Scientist: The target is a DUF424 domain-containing protein from Thermoprotei: MAGKESNLVYVKEFESSGELIVAVCDSDLLGKTISDDKISVYIDPVFYGGRLIDIEEALRLIDRSTIANLFGSKIVTAAMEKGLVHPDSVIEINGVLHAQIIKVF

The starting antibody Fv is: VH: EVQLQQSGAEVVRSGASVKLSCTASGFTFSFLIIHWVKQRPEKGLEWIGWIFSDYKDGYVPKFQGKATMTADTSSNTAYLQLSSLTSEDTAVYYCNAQDQFILNFQLYWGQGTLVTVSA VL: DIVMTQSQKFMSTSVGDRVSITCKASQNIGDVLAWYQQKPGQSPKLMIYSATYRETGVPDRFTGSGSGTDFTLTISNMQSEDLADYFCQQELTERRTFGAGTKLELK

Co-folded model of the target and the binder:
């Protein structure tokens, strides 16, 4: 789990006709189920299992996106610090941060 | 409240093509990843691939060239086309769906479509 | 591809018995494993995800265990409605794969 990939995140992009959906998760979360007594979420490689990239590049992709789905404390914290995610929209599931960003242009 | 309704059973000749449908209702189609699964009696389940609305798809290599997945966002319908049919294609074909934007993992299955390939 | 092996194709059991169905992965998949139940003429039903978590509405008598390469689905106090085919599936990769299944039958 620890290793050189700890500062990398998975990003997958889905694009059609003016929509850009970006799915991002911290590198240690892919393929895992994150659950507590109320919520259970699978970090599906079909949706999140794209490229491993550095957080700064991921933030640029999130900024370009029309919809973004973020899982993990590293990417969510970084997105909040850049003003891409409103803190009030962040939730925590068993110690893992999650945010969704939906933009209207 | 998602429901997946699949098209009816098909009897088709060897060498022909068939197009199966999976219509989603009760949610936003553009948020669904739809998976196709093949089941032959006594052969178990085989995953064919996935399609995410009209954005992207992915195939298990065995099914590349055999299967073609498409989607029609105006009718909330995913399609599976099978070409060059042989007896090995006789099976029940399921769609299932997951909404990647809803918390609480829910996996929805269609009722399945029987395809019978005749000589 | 990751091969999922269920070594027993059939298992004979009686109501009230404890039944254990095994599944082996060809490589380490951590806990990214699901168990499905399927009755004749029905679509598969998810029972266990992430190796050990019961899906909503699944009775307590179903218990998943294991990690890495060796996994077990245990049914305590077997009921007649539990007679079905049981499949394991790995979900670690986009190329999800299934075990061949284990059919529970009455003795």
């Amino acid at each position: 789990m620890a290793g050189k990939e700890s500062n990398l995140v998975y990003v997958k992009e889905f694009e059609s006709s003016g929509e850009l959906i970006v799915a991002v998760c911290d590198s240690d979360l892919l393929g895992k189920t994150i659950s507590d007594d109320k919520i259970s979420v699978y970090i599906d490689p079909v949706f999140y299992g794209g490229r491993l990239i550095d957080i700064e590049e991921a933030l640029r992709l999130i900024d370009r996106s029309t919809i973004a789905n973020l899982f993990g404390s590293k990417i969510v914290t970084a997105a909040m610090e850049k003003g891409l995610v409103h803190p009030d929209s962040v939730i925590e599931i068993n110690g893992v941060l999650h945010a969704q960003i939906i933009k209207v242009f | 409240e998602v429901q997946l309704q699949q098209s009816g059973a098909e009897v088709v000749r060897s060498g022909a093509s068939v197009k199966l449908s999976c219509t989603a209702s009760g949610f936003t189609f553009s948020f669904l990843i739809i998976h196709w699964v093949k089941q032959r009696p006594e052969k178990g389940l085989e995953w064919i691939g996935w399609i995410f609305s009209d954005y992207k798809d992915g195939y298990v290599p065995k099914f590349q060239g055999k299967a073609t997945m498409t989607a029609d966002t105006s009718s909330n319908t995913a399609y599976l086309q099978l070409s060059s049919l042989t007896s090995e294609d006789t099976a029940v074909y399921y769609c299932n769906a997951q909404d990647q934007f809803i918390l609480n993992f829910q996996l929805y299955w269609g009722q399945g479509t029987l395809v019978t390939v005749s000589a | 591809d990751i091969v999922m092996t269920q070594s027993q194709k059939f298992m004979s059991t009686s109501v009230g018995d404890r039944v254990s169905i095994t599944c082996k992965a060809s490589q380490n998949i951590g806990d990214v494993l699901a168990w499905y139940q399927q009755k004749p003429g029905q679509s598969p039903k998810l029972m266990i995800y992430s190796a050990t978590y019961r899906e909503t509405g699944v009775p307590d008598r179903f218990t998943g265990s294991g990690s890495g390469t060796d996994f077990t689905l245990t049914i305590s106090n077997m009921q007649s409605e539990d007679l079905a085919d049981y499949f394991c599936q790995q979900e670690l990769t986009e190329r999800r794969t299934f075990g061949a299944g284990t059919k529970l039958e009455l003795k």

Where does it sit?

Colleague: Across strands bearing F14, I21, S40, Y42 and I67, and a helix bearing V46 and F47. Binder residues carry H: or L: for heavy or light chain, numbered sequentially along each; unprefixed residues are the target's. Every structure and binding outcome here is computed, not measured.

Scientist: The first step makes I to F at position H:33, Y to N at H:55, F to Y at H:101 and Y to H at L:53. The old residues touch, respectively, V46 and F47; F14 to S16 and I21; F47, I67, N69 and Q100; and, faintly, S35.

Colleague: This is predicted to weaken binding greatly. No reliable pose emerges, so no single replacement can be blamed.

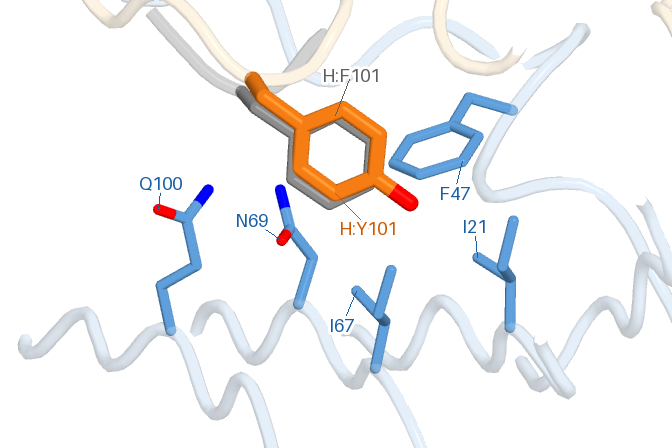
F to Y at H:101 near F47, I67 and N69, with the old side chain gray, the new orange and target residues blue. The close-ups each come from a single predicted structure, whose polar contacts are dashed; the description keeps to bonds found in a majority of the models.

Scientist: What about S to R at position H:30, N to S at H:104 and L to Y at L:92? H:S30 grazes I21, H:N104 hydrogen-bonds to the K38 and S40 backbone, and L:L92 brushes P45.

Colleague: Predicted binding is essentially unchanged. H:R30 forms a salt bridge with E19, H:S104 only skims S40, and L:Y92 stays peripheral. Gains and losses may cancel.

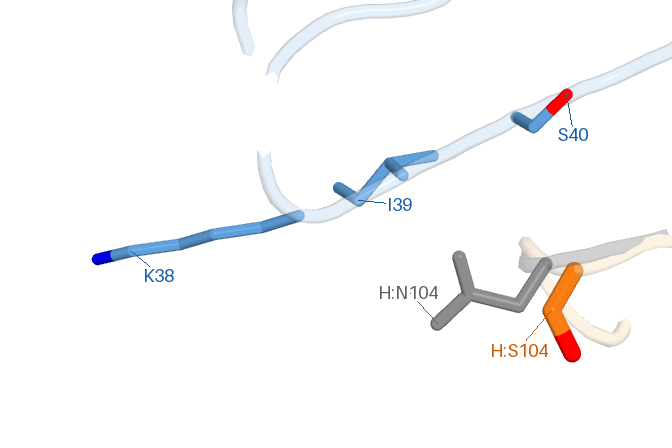
N to S at H:104 beside K38, I39 and S40.

Scientist: Next come F to Y at position H:101, Y to F at L:53, which grazes S35, and E to Y at L:94, which pairs with K12 and touches V46.

Colleague: Binding is predicted to weaken sharply, with no dependable pose. H:Y101 recurs from the first step, so its hydroxyl may suit that largely nonpolar patch poorly, but losing the K12 salt bridge could also matter.

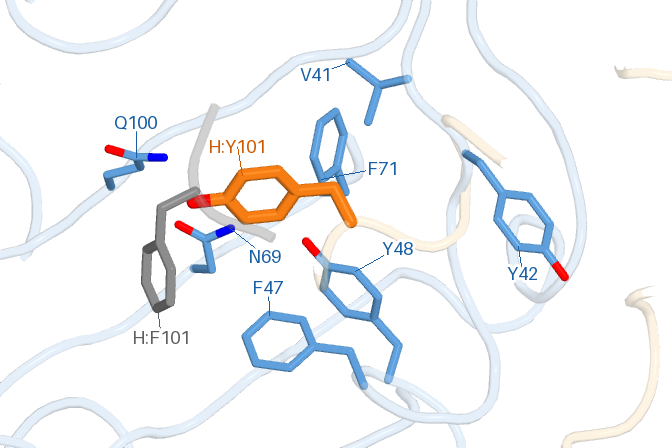
F to Y at H:101, laid onto the earlier pose, near F47, Y48, N69 and F71.

Scientist: And S to R at position H:30, F to R at H:31 and Y to F at H:55? H:S30 grazes I21, H:F31 rests on I67, and H:Y55 covers F14 to S16 and I21.

Colleague: Together they are predicted to strengthen binding, and become the baseline, the running best that later steps build on. H:F55 keeps the tyrosine's contacts and adds E19. H:R30 skims S16, S17, E19 and I21, and H:R31 skims I102. A less polar ring may suit F14 and I21, though credit cannot be divided.

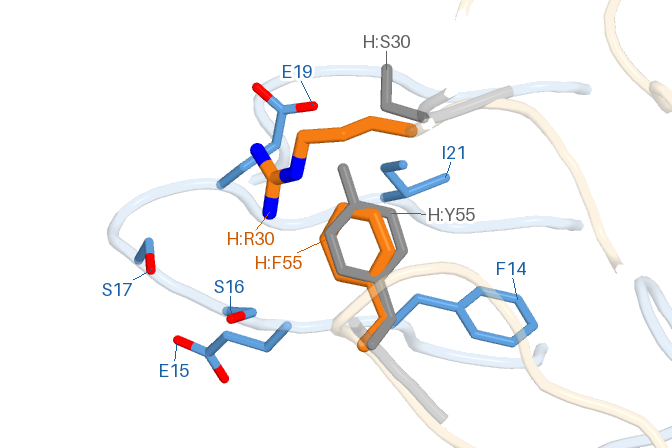
Y to F at H:55 and S to R at H:30, near F14, S16, E19 and I21.

Scientist: What does R to V at position H:30 do alone, given the arginine's light touch around E19?

Colleague: It is predicted to weaken binding greatly. Valine makes no lasting contact. Attraction between arginine and the acidic E19 may help, but such faint contacts hardly explain so large a loss.

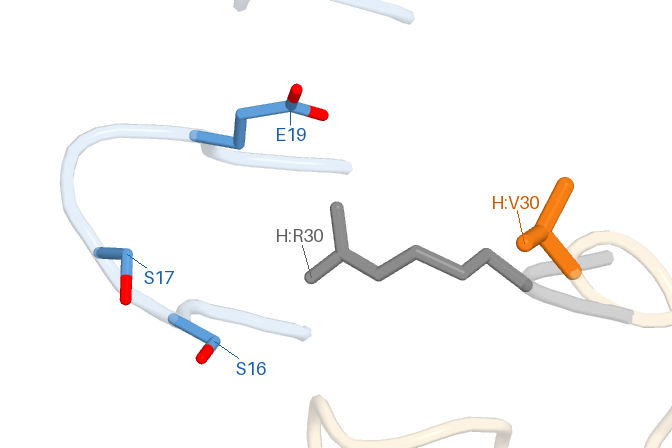
R to V at H:30 near S16, S17 and E19.

Scientist: Suppose we make R to W at position H:31, H to W at H:35, Q to Y at H:100 and V to Y at L:32. H:R31 grazes I102, H:H35 touches V46, H:Q100 meets F47 and bonds to D44 and N69, and L:V32 touches G31 and Y42.

Colleague: The set is predicted to weaken binding. H:W31 reaches I21 and I67, H:W35 keeps V46, H:Y100 lies against V41, F47 and Y48, and L:Y32 bonds to L30's backbone. However, backbone bonds to E13 and K38 disappear, so the added bulk may displace neighboring loops.

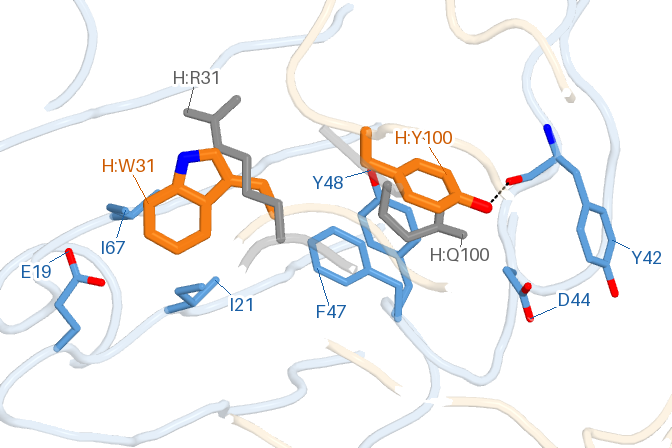
Q to Y at H:100 and R to W at H:31, near I21, F47, Y48 and I67.

Scientist: Then R to S at position H:30, I to V at H:33, Q to R at H:100 and N to L at H:104? The originals lie near E19, on V46 and F47, against D44, F47 and N69, and along K38 to S40, respectively.

Colleague: A large weakening of binding is predicted, without a trustworthy pose. Leucine cannot make asparagine's side-chain hydrogen bonds and valine offers less nonpolar surface, but the cause is unresolved.

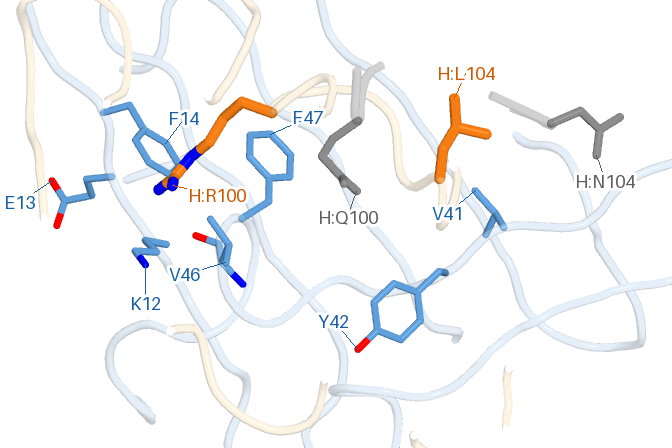
Q to R at H:100 and N to L at H:104, laid onto the earlier pose, with V41, Y42, V46 and F47.

Scientist: How about just F to H at position H:55, whose ring spans F14 to S16, E19 and I21?

Colleague: That is predicted to weaken binding. Histidine keeps all those contacts except E19, and H:K56 loses its bond to E13's backbone. The smaller, more polar ring probably covers this strand surface less well.

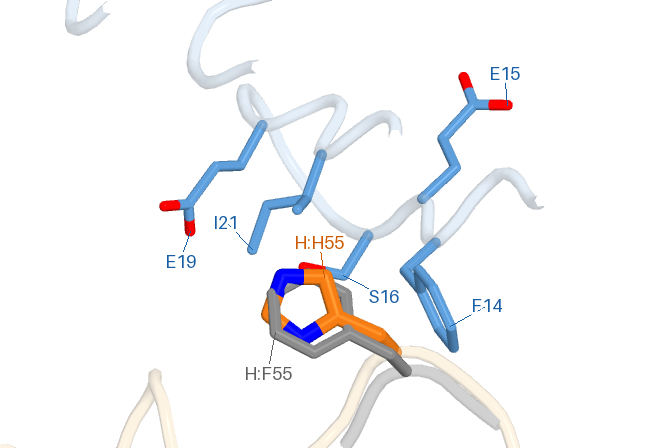
F to H at H:55 beside F14, S16, E19 and I21.

Scientist: The next step is Y to I at position L:49, a framework residue touching T33 and hydrogen-bonding to S40.

Colleague: The replacement is predicted to strengthen binding and joins the baseline. L:I49 leans on Y42 instead. H:F105 also meets Y42 and pairs its backbone with S40, and L:D31 gains a salt bridge to K32, although H:N104 loses K38 and I39. A smaller nonpolar side chain may let the neighboring loops settle better.

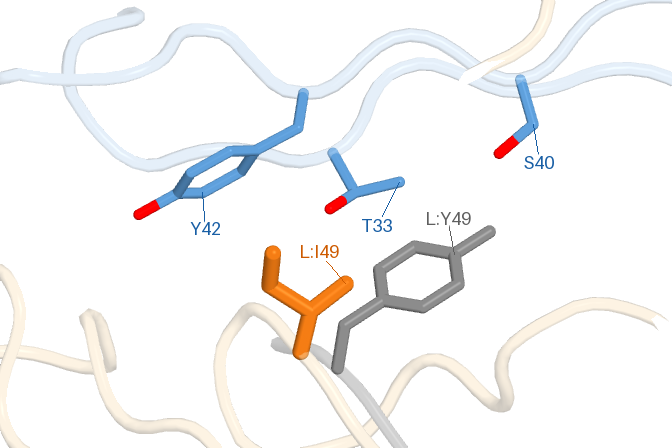
Y to I at L:49 with T33, S40 and Y42.

Scientist: Consider H to Y at position H:35, L to R at H:103, V to I at L:32 and R to M at L:96. H:H35 touches V46; H:L103 meets I39, S40, V41 and H98; L:V32 touches G31; L:R96 pairs with D44.

Colleague: These are predicted to weaken binding severely. H:Y35 bonds to D44 and L:I32 adds K32, but H:R103 leaves I39 and V41 for I91 and H98, and L:M96 loses steady contact. Putting charge among nonpolar residues and removing a salt bridge are both plausible costs.

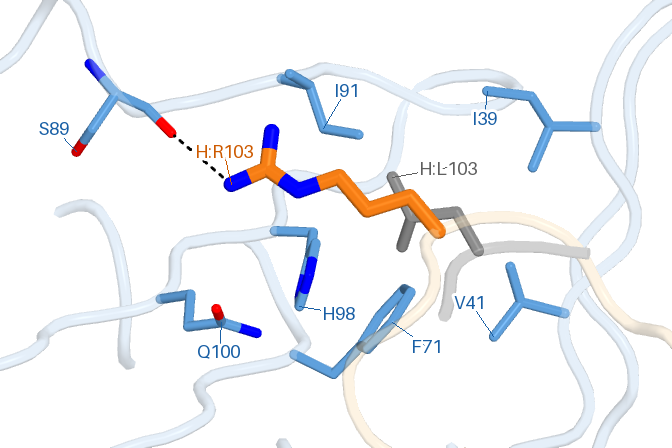
L to R at H:103 among I39, V41, I91 and H98.

Scientist: What of F to E at position H:101 alone? The ring sits against I21, F47, I67 and N69.

Colleague: Binding is predicted to weaken drastically. Glutamate merely brushes Q100, and the backbone bond from H:Q100 to N69 goes. This patch apparently needs nonpolar bulk, which a carboxylate cannot supply.

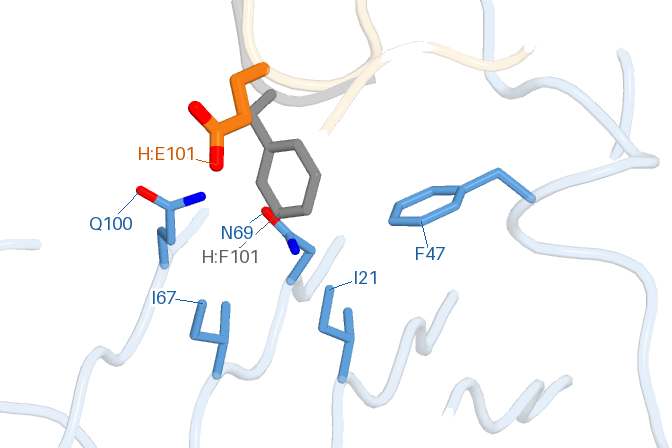
F to E at H:101 near I21, F47, I67 and N69.

Scientist: And Q to P at position H:100, which touches F47 and hydrogen-bonds to D44 and N69?

Colleague: Predicted binding holds about level, so glutamine stays. Proline keeps only F47. Either those bonds contribute little, or proline's stiffening of the loop compensates.

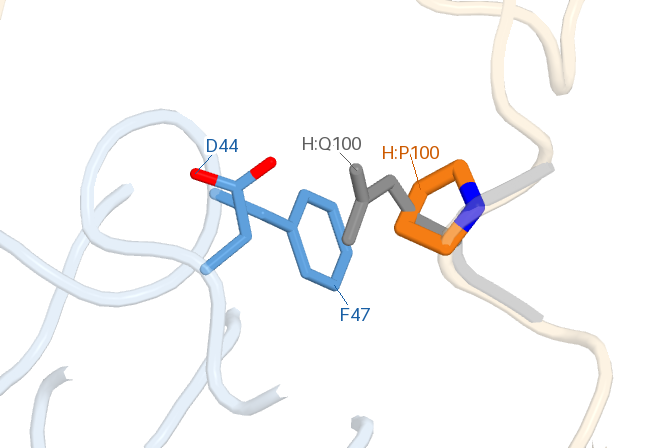
Q to P at H:100 beside D44 and F47.

Scientist: Now I to E at position H:33, L to I at H:103 and Y to D at L:53. H:I33 touches V46 and F47, H:L103 meets I39, S40, V41 and H98, and L:Y53 rests on T33.

Colleague: This step is predicted to weaken binding. H:I103 adds F71 and I91, and L:D53 bonds to S40, but both H:I103 and H:F105 lack the backbone pairing with S40. H:E33 loses the nonpolar contacts and sits near D44, where repulsion is likely.

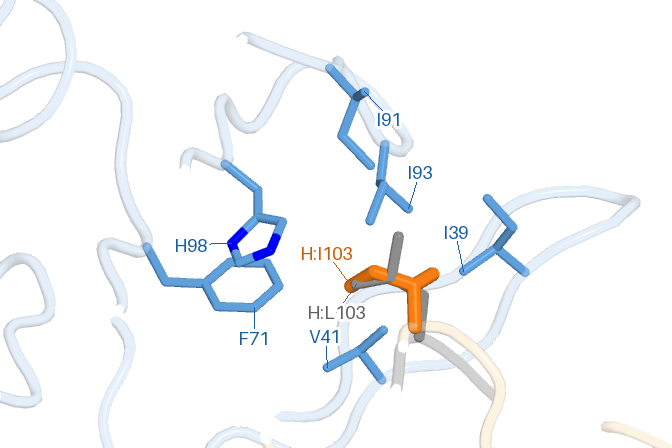
L to I at H:103 among I39, V41, F71, I91 and H98.

Scientist: What follows from R to F at position H:30, F to H at H:55 and S to D at L:50? H:R30 skims S16, S17 and E19, H:F55 covers the F14 and I21 surface, and L:S50 bonds to G31 and T33.

Colleague: They are predicted to weaken binding greatly. H:F30 turns to I67, H:H55 retains only S16, L:D50 touches T33 without those bonds, and H:D54 releases S16. Both heavy-chain positions also fare badly when changed alone, so their costs may add up.

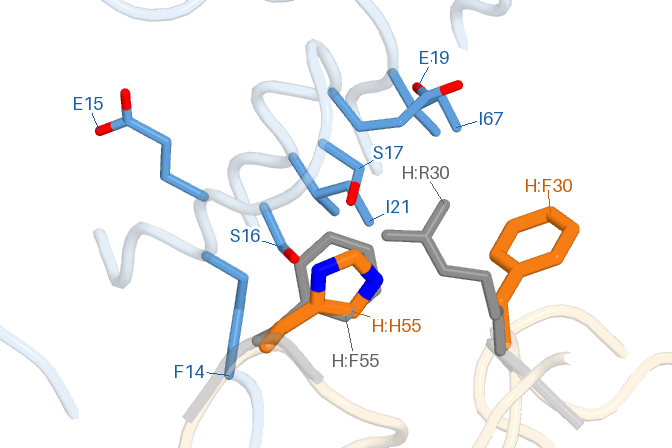
F to H at H:55 and R to F at H:30, with F14, S16, E19 and I67.

Scientist: Take F to H at position H:52, F to D at H:101, S to G at L:50 and R to Y at L:96. Both phenylalanines touch I21 and F47, L:S50 bonds to G31 and T33, and L:R96 pairs with D44.

Colleague: Much weaker binding is predicted, and placement becomes uncertain. Aspartate probably shares glutamate's problem at H:101, though the other replacements could contribute.

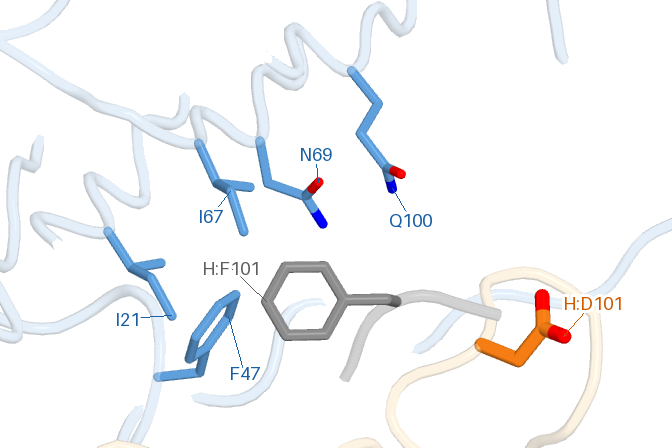
F to D at H:101, laid onto the earlier pose, near I21, F47 and I67.

Scientist: And L to M at position L:92, which brushes P45?

Colleague: Little changes in predicted binding, and leucine stays. Methionine brushes P45 too, suggesting this rim position contributes little with either.

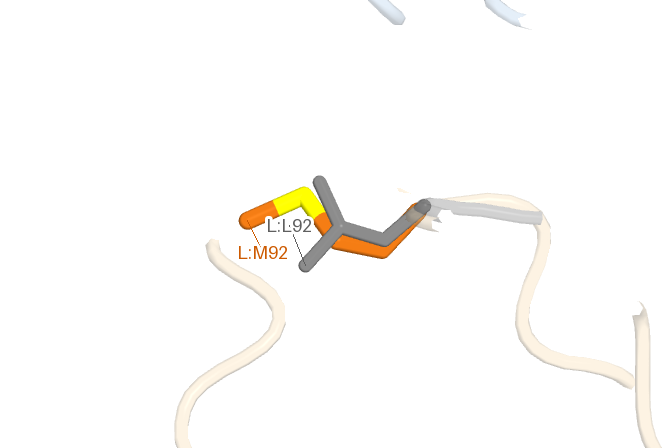
L to M at L:92, with no target residue close enough to draw.

Scientist: What about Q to N at position H:98, Q to P at H:100, I to A at H:102 and Y to H at L:53? H:Q98 grazes Y42 and D44, H:Q100 meets D44, F47 and N69, H:I102 has no stable contact, and L:Y53 touches T33.

Colleague: The combination is predicted to strengthen binding and becomes the baseline. H:N98 skims D44, H:P100 keeps F47, H:A102 skims V41 and L:H53 keeps T33, while H:L103 loses V41 and H98. The contacts don't explain the gain. Proline alone is neutral, so the other replacements, or their interplay with it, may improve loop shape.

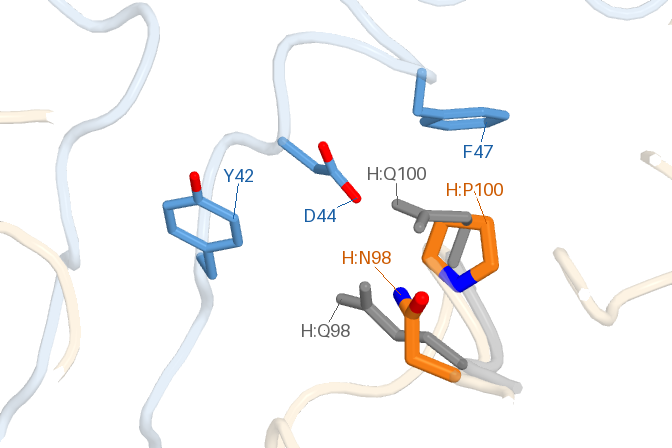
Q to P at H:100 and Q to N at H:98, near Y42, D44 and F47.

Scientist: Which design is best overall?

Colleague: That one, combining steps 4, 9 and 17. It has a confidently modelled interface and is predicted to bind far more strongly than the start: VH: EVQLQQSGAEVVRSGASVKLSCTASGFTFRRLIIHWVKQRPEKGLEWIGWIFSDFKDGYVPKFQGKATMTADTSSNTAYLQLSSLTSEDTAVYYCNANDPFALNFQLYWGQGTLVTVSA VL: DIVMTQSQKFMSTSVGDRVSITCKASQNIGDVLAWYQQKPGQSPKLMIISATHRETGVPDRFTGSGSGTDFTLTISNMQSEDLADYFCQQELTERRTFGAGTKLELK

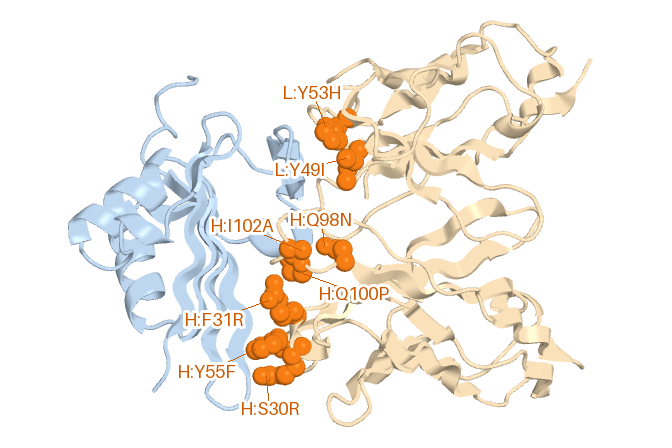
The final complex, target pale blue and binder pale orange, with side chains that differ from the start as orange spheres.

Scientist: So what does this target want?

Colleague: The predictions favor nonpolar cover over F14, I21, V46, F47 and I67, supplied by H:I33, H:W50 and phenylalanines at H:52, H:55 and H:101. They favor isoleucine at L:49 against Y42, and arginine over valine at H:30 near E19. The best design also pairs the H:L103 and H:F105 backbones with S40, bonds H:D54 to S16 and L:S50 to T33, and matches L:D31 with K32, L:E94 with K12 and L:R96 with D44, though no step isolates these.

The clearest things to avoid are acid at H:101 and histidine at H:55. On evidence from combined replacements only, the predictions also disfavor charge at H:33 or H:103, tyrosine at H:101, and adding several bulky rings at once.